The target is a DUF5615 domain-containing protein from Eubacteriales.

Target sequence: MKIKIDENLPINVVDLFRSDGHDVESVYSENIQGCSDQILMRKCQEEGRVIITLDYDFSNIIAYPPEKSEGVIVLRAKEQSKDAVLKVVRDLLPRLAGEFFPGQLWIVEENRIRIRSKE

Starting minibinder: HNILSEKERLKIIQIKIEILIKIIKFLMKLIRENKGTKYYEILQIELEITQEMLDDVPWPGPFGRDINLNQ

Predicted structure:
């Protein structure tokens, strides 16, 4: 699946998704680090990419309707550490196949994934 | 029939979401600043409570389902 990874995620997240066979771009590889959330969402829409982020602003479905995009994945790691984020990503990866559909919002926690879908 | 119009309800929801996200971001900042202090654990609890409040906001449209990662 095509993915855009936010600037706040450890670079190892890119490696994990690529090793799982995903087409991954980061805001650094596109030289758009520090861009507004509105610009990031528009870039993901133009490129047909799901955004993966730590930024709680993307949980605001009124400001950032996930159904107008390929979808949004917001990671919630209780500890704000590289290891905690990587664990959340490792637990997330096997669930993407068959469970994720375009336009969904996923809120990914250490012990559960909460899914919002139009359907 | 609702007491508030649909437009008024959505505006209240939007305000609540914006406030909760700001509180969450501030708590995350405080947690980073208070690692190793006696405040760390209580701030984590406050963050968790605030996250649950955000999840309980009556979002427009259905909130579909959960996947339990303990199985």
């Amino acid at each position: 699946m095509k993915i855009k990874i936010d600037e706040n995620l450890p670079i190892n997240v890119v490696d994990l998704f690529r090793s799982d066979g995903h087409d991954v771009e980061s805001v650094y590889s596109e030289n758009i680090q520090g861009c507004s959330d509105q610009i990031l969402m528009r870039k993901c829409q133009e490129e047909g990419r799901v955004i993966i982020t730590l930024d709680y602003d993307f949980s605001n479905i009124i400001a950032y309707p996930p159904e107008k995009s390929e979808g949004v994945i917001v990671l919630r790691a209780k500890e704000q550490s590289k290891d905690a984020v990587l664990k959340v990503v490792r637990d997330l990866l096997p669930r993407l196949a068959g469970e994720f559909f375009p336009g969904q919002l996923w809120i990914v926690e250490e012990n559960r994934i909460r899914i919002r879908s139009k359907e | 029939h609702n007491i508030l119009s649909e437009k008024e309800r959505l505006k209240i929801i939007q305000i609540k979401i914006e406030i909760l996200i700001k509180i969450i971001k501030f708590l995350m900042k405080l947690i980073r600043e208070n690692k190793g202090t006696k405040y760390y654990e209580i701030l984590q609890i406050e963050l968790e409570i605030t996250q649950e409040m955000l999840d309980d906001v009556p979002w427009p449209g259905p909130f579909g389902r959960d996947i339990n990662l303990n199985q």

All structures and binding outcomes described here were computed, and none was measured in an experiment.

The first trial made G64→P in the binder's strand, and predicted affinity was essentially unchanged. The glycine had only grazed target I115 and R116. The proline ring lay against R116, as did binder W59, but this extra contact brought no clear benefit. The starting design remained the running best.

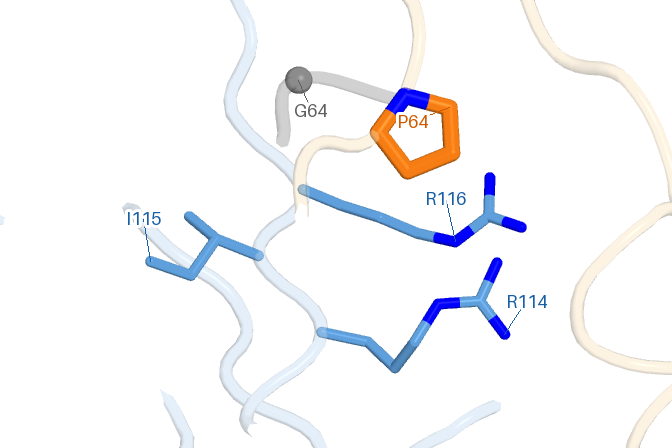
G64→P beside target R114, I115 and R116, with the old side chain in gray, the new one in orange and target residues in blue. These views use one predicted model apiece and draw its polar contacts as dashes; a bond that most other predictions lack is treated as absent in the text.

I67→L, farther along the strand, scored level with the running best and was not kept. Leucine preserved the backbone hydrogen bond to target I113 and the contact with I115, while trading target R95 for E99. Backbone pairing does not require one particular side chain, which may explain why either isomer served.

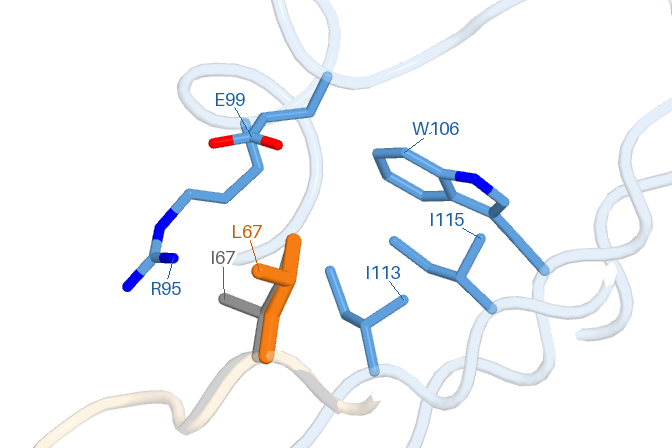
I67→L among target R95, E99, W106, I113 and I115.

In the binder's second helix, Y40→F left the modelled interaction about as strong as before. The tyrosine had just reached target E79, and without the hydroxyl the ring had no lasting partner. There had been little to lose, and tyrosine stayed.

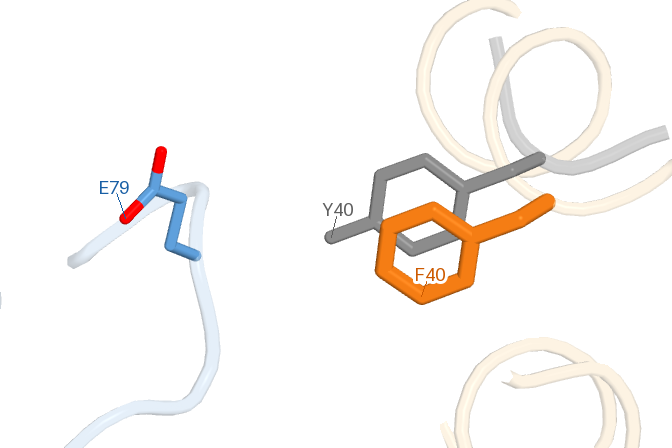
Y40→F near target E79.

I31→L, in the first helix, was expected neither to help nor to hurt. Both side chains merely brushed target Q80, so this exchange of similar hydrophobic residues took place at the margin of the interface. It was not carried forward.

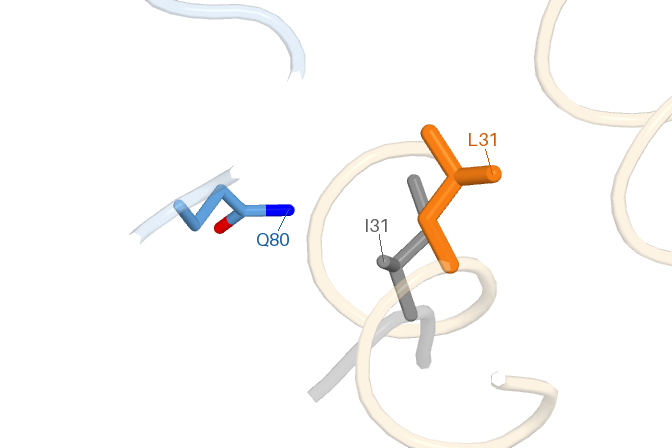
I31→L near target Q80.

Trial 5 combined P62→Y and F63→Q at the start of the binder's strand, and predicted affinity rose. The old residues had made only glancing contact with target I115, R116 and S117. The tyrosine now lay against target I61, P66, E67, S117 and K118, and hydrogen-bonded to E67. The glutamine bonded to target S117 through both backbone and side chain and rested against E119, which gained a backbone hydrogen bond with binder G61.

The strand had thus extended its pairing to the end of the target chain. Removing proline, which has no backbone NH and restricts the local conformation, may have allowed this, but the two edits were never tested apart and neither can take the credit. Both entered the running best.

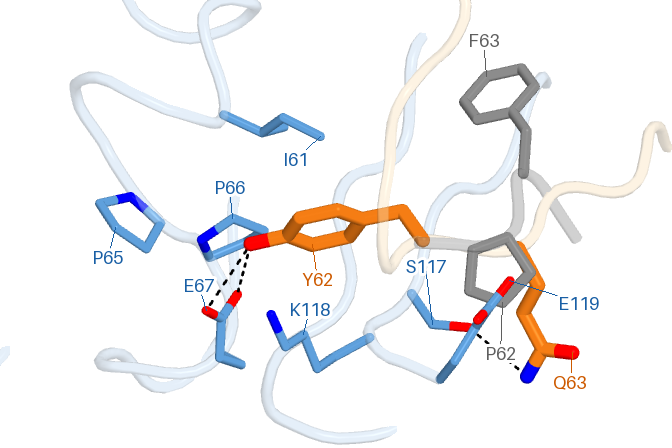
P62→Y and F63→Q with target I61, P65, P66, E67, S117, K118 and E119.

W59→V, in the loop leading into that strand, was predicted to stabilize the complex and was carried forward. Tryptophan had contacted target I61 alone, whereas valine touched both I61 and I62, and binder I13 also came against I62. A compact hydrophobic group probably fitted this pair of isoleucines better than a broad indole. Elsewhere, binder D56 gained a salt bridge to target R114, while binder M28 and R32 lost interactions with target Q80.

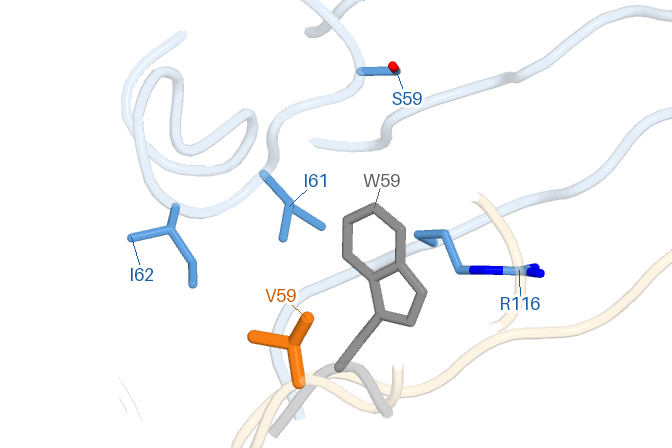
W59→V beside target S59, I61, I62 and R116.

With I21→Y in the first helix, predicted affinity fell sharply. Isoleucine had sat against target Y56, D57 and N60. Tyrosine kept all three and even added hydrogen bonds to target S59 and the N60 backbone, but binder K25 lost its salt bridge to target D55. The larger ring may have pushed the helix out of its preferred seating, at a cost the new bonds could not repay. Isoleucine was retained.

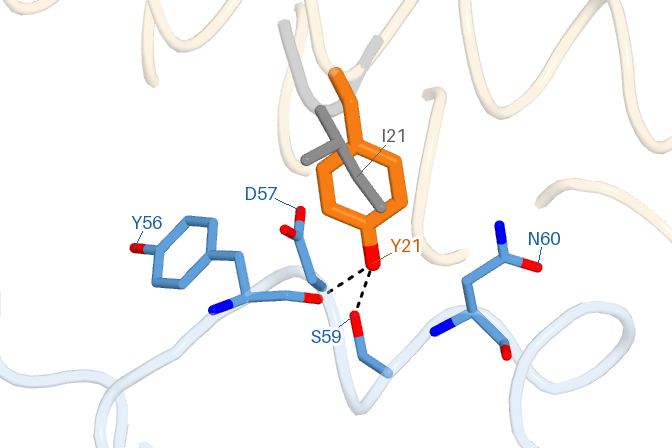
I21→Y against target Y56, D57, S59 and N60.

The charge reversal E52→K, in the second helix, scored about the same as the running best. Glutamate had formed salt bridges with target R112 and R114, though it also lay near the like charge of E109. Lysine found no stable partner. Relief of that repulsion and a new bridge from binder D66 to target R112 may have offset the loss. The edit was set aside.

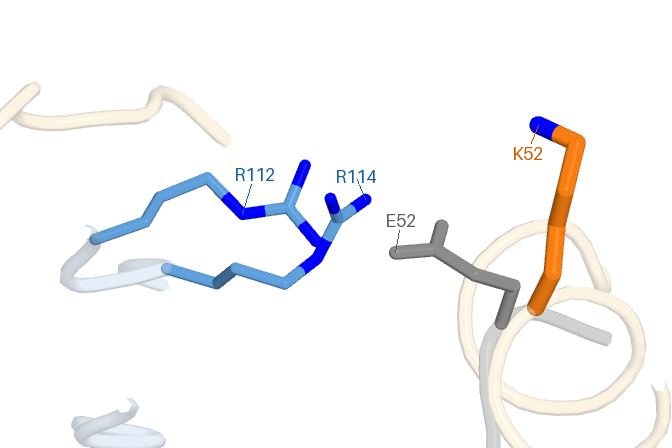
E52→K near target R112 and R114.

Trial 9 paired E48→Y in the second helix with D66→E in the strand, and the modelled interaction grew neither stronger nor weaker. E48 had only skimmed target K78, and tyrosine made no consistent contact. D66 had lain against target R112 and R114 and formed salt bridges with R114 and R116, while glutamate kept only a contact with R114. Binder R65 gained a bridge to target E99, perhaps in compensation. Neither edit was kept.

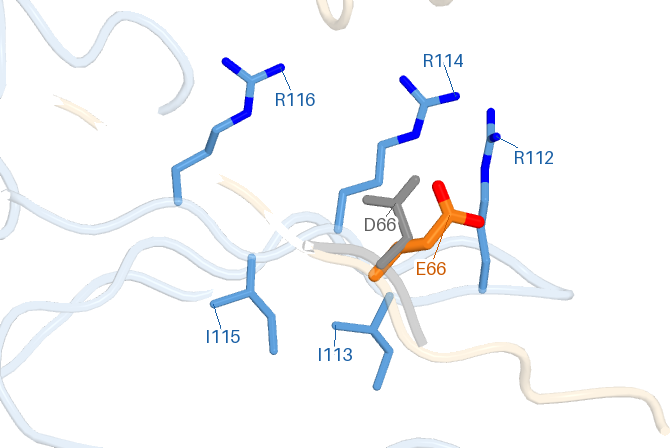
D66→E beside target R112, I113, R114, I115 and R116.

Q51→L, in the second helix, scored above the running best and replaced it. Glutamine had touched target Y56 and hydrogen-bonded to it. Leucine gave up that bond but lay against both Y56 and R76, suggesting that covering the aromatic ring and the arginine's aliphatic stem mattered more than a polar partner. Nearby, binder M28 regained target Q80, and binder K35 and Y40 formed a salt bridge and a hydrogen bond, respectively, with target E79. The bridge from binder D56 to target R114 was lost.

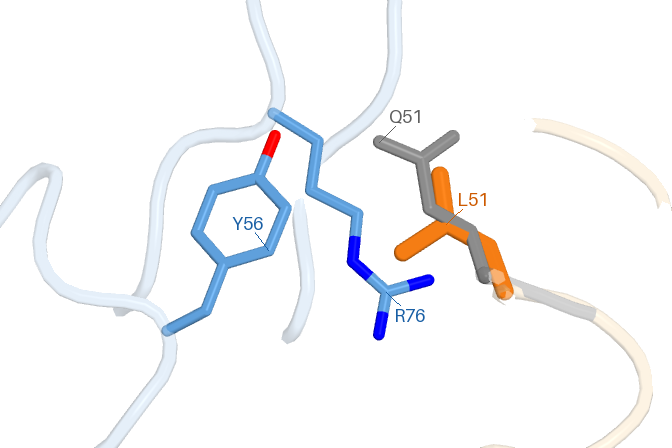
Q51→L against target Y56 and R76.

One helical turn along, the binder edit D55→S made no real difference to predicted affinity and was dropped. Aspartate had formed salt bridges with target R76 and R114, close to the negative charge of E109. Serine stayed against R114 and hydrogen-bonded to target R116. The bridges were evidently dispensable, perhaps because they had come with repulsion from E109.

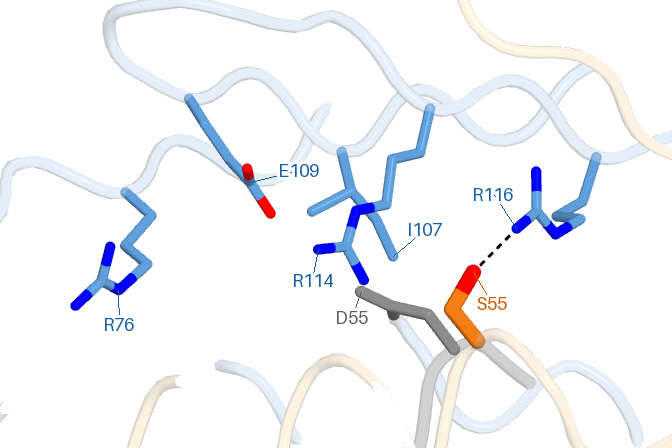
Binder D55→S among target R76, I107, E109, R114 and R116.

Q44→N, also in the second helix, scored on a par with the running best. Glutamine had been at the limit of its reach to target K78 and E79, and the shorter amide no longer made regular contact. The position appeared to contribute little, and it stayed glutamine.

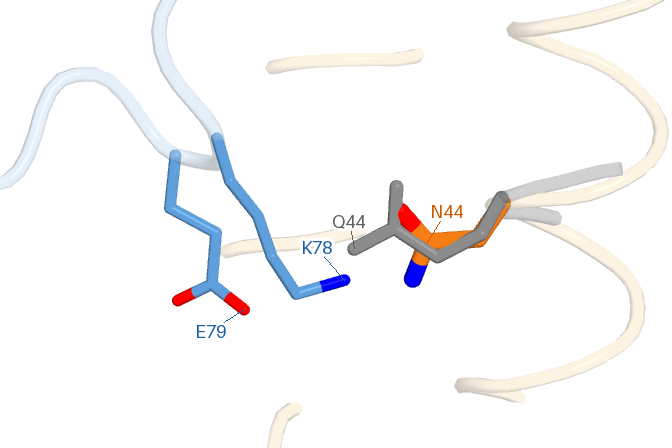
Q44→N near target K78 and E79.

In the binder's strand, N68→D was predicted to leave the stability of the complex much as it was. Asparagine had lightly touched target R95, N111 and R112, and aspartate did the same with the first two. Despite the nearby arginines, the new charge formed no salt bridge. The edit was not adopted.

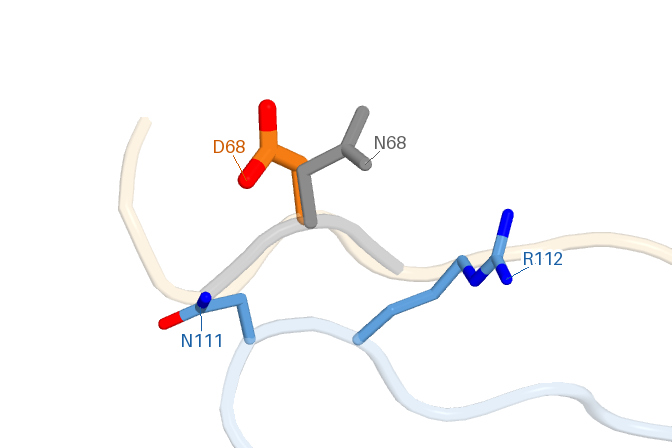
N68→D near target N111 and R112.

Trial 14 returned to the second helix with Q44→E, and predicted affinity held steady. In place of glutamine's faint contacts with target K78 and E79, glutamate sat near the like charge of E79 without pairing with the lysine. The lack of a clear penalty again suggested a peripheral position, and the running best stood.

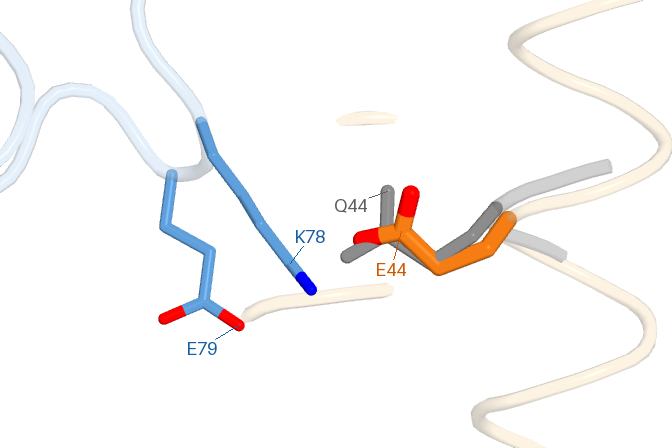
Q44→E near target K78 and E79.

The strand edits R65→E and D66→E were then made together, and the modelled interaction got weaker. Position 65 kept its backbone hydrogen bond to target I115 but no longer lay against that residue. Position 66 gained a salt bridge to target R112 and lost contact with R114. Binder K35 and Y40 also lost their bonds to target E79. This trial alone could not apportion the loss between the edits, and both were discarded.

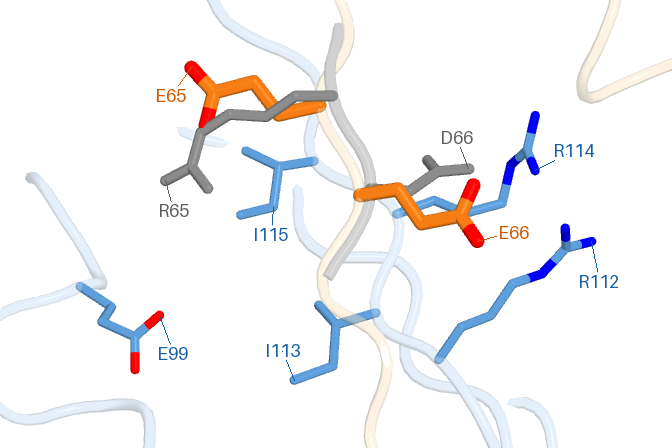
R65→E and D66→E with target E99, R112, I113, R114 and I115.

The binder edit D55→T scored below the running best and was not kept. Threonine gave up the salt bridges to target R76 and R114, stayed against R114 and made a backbone hydrogen bond to R116. Serine had shed the same bridges without penalty, so losing the charge was not a sufficient explanation. Threonine's branched side chain may have suited the helix or the space beside R114 less well.

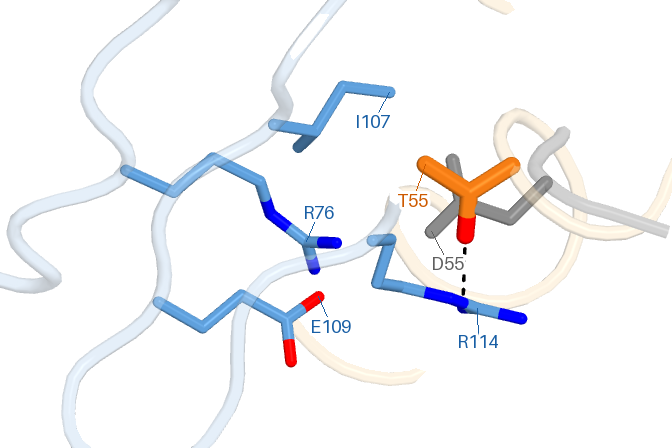
Binder D55→T among target R76, I107, E109 and R114.

On its own, D66→E was predicted to destabilize the complex, so aspartate stayed. It had lain against both target R112 and R114, whereas glutamate touched only R114. With the charge unchanged, the extra length seemed the likely problem, and this edit could account for the decline in trial 15. It had been tolerated in trial 9, however, alongside E48→Y and before Q51→L, so its cost appeared to depend on context.

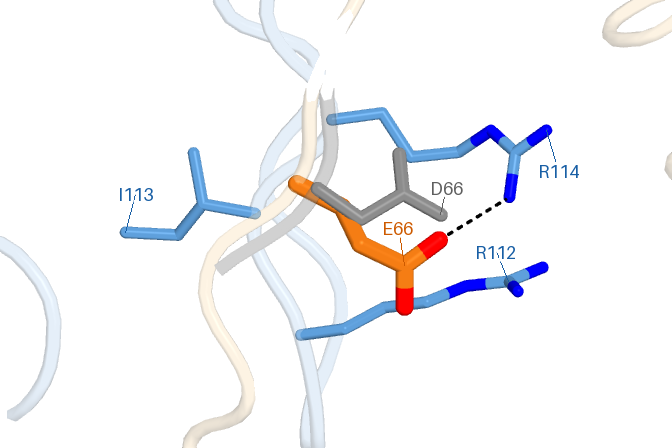
D66→E beside target R112, I113 and R114.

Trial 18 joined L10→I in the first helix to R65→E in the strand, with no appreciable change in predicted affinity. Isoleucine settled against target I62, which leucine had only grazed. Glutamate preserved both the backbone bond and the contact with target I115, and added a backbone hydrogen bond to R116. These small gains did not displace the running best.

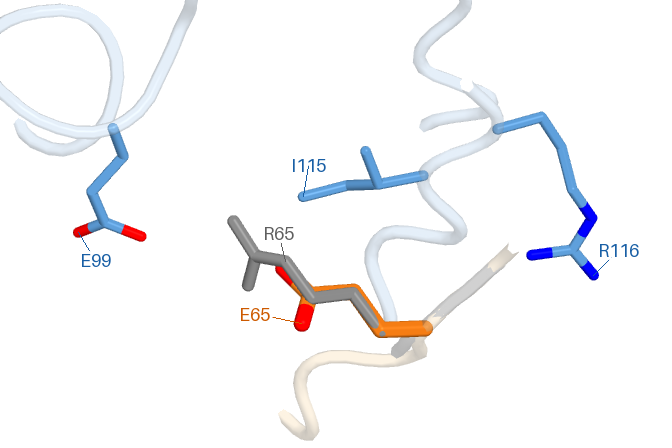
R65→E with target E99, I115 and R116.

R65→E alone also scored level with the running best and was not retained. Like arginine, glutamate lay against target I115 and paired with its backbone, and the extra bond to R116 reappeared. Main-chain pairing seemed to matter more here than charge, which pointed further to D66→E as the source of the loss in trial 15.

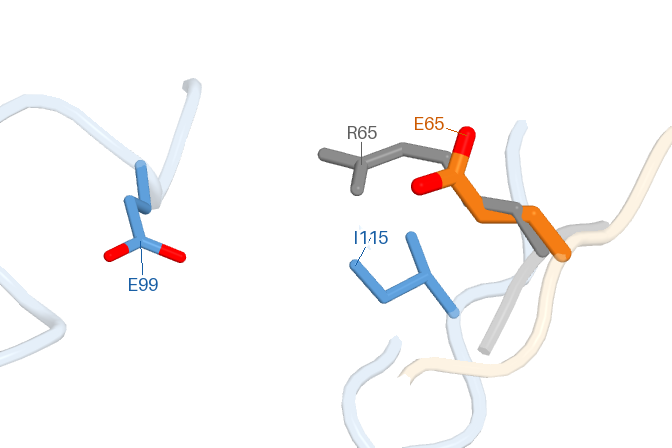
R65→E beside target E99 and I115.

The best design overall was the one from trial 10, carrying Q51→L, W59→V, P62→Y and F63→Q. It scored far above the starting design, and its interface was predicted with confidence.

Final sequence: HNILSEKERLKIIQIKIEILIKIIKFLMKLIRENKGTKYYEILQIELEITLEMLDDVPVPGYQGRDINLNQ

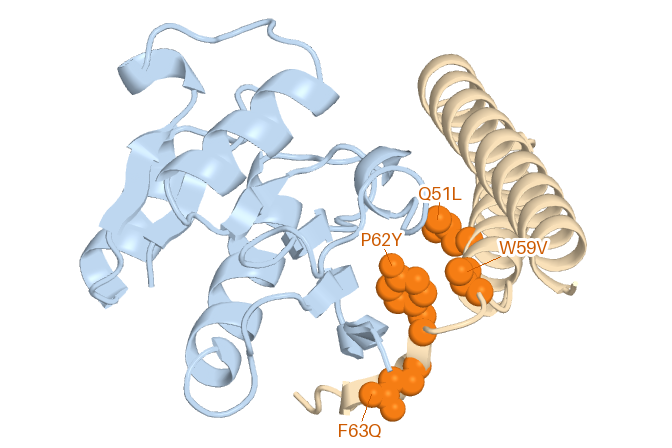
The whole final complex, with the target in pale blue, the binder in pale orange and the side chains that differ from the start as orange spheres.

For this target, the predictions favor a binder strand that pairs along the target's C-terminal segment, with binder G61, Q63, R65, I67 and L69 making backbone hydrogen bonds to target E119, S117, I115, I113 and N111. They favor tyrosine at 62 together with glutamine at 63, an aliphatic residue at 67 and the short aspartate at 66. Against the target's nonpolar surfaces, they favor modestly sized hydrophobic side chains: binder V59 at target I61 and I62, and binder I21 and L51 at target Y56. Binder I24 and M28 also covered Y56, and K25 paired with target D55 and D57, though these three were never varied.

Individual charges mattered less, since binder position 55 accepted serine and positions 52 and 65 accepted reversed charges. Edits at the marginal positions 31, 40, 44 and 68 gained nothing. The predictions argue most strongly against tyrosine at binder position 21, despite its added hydrogen bonds, and also against tryptophan at 59, threonine at 55 and, in the final design, glutamate at 66.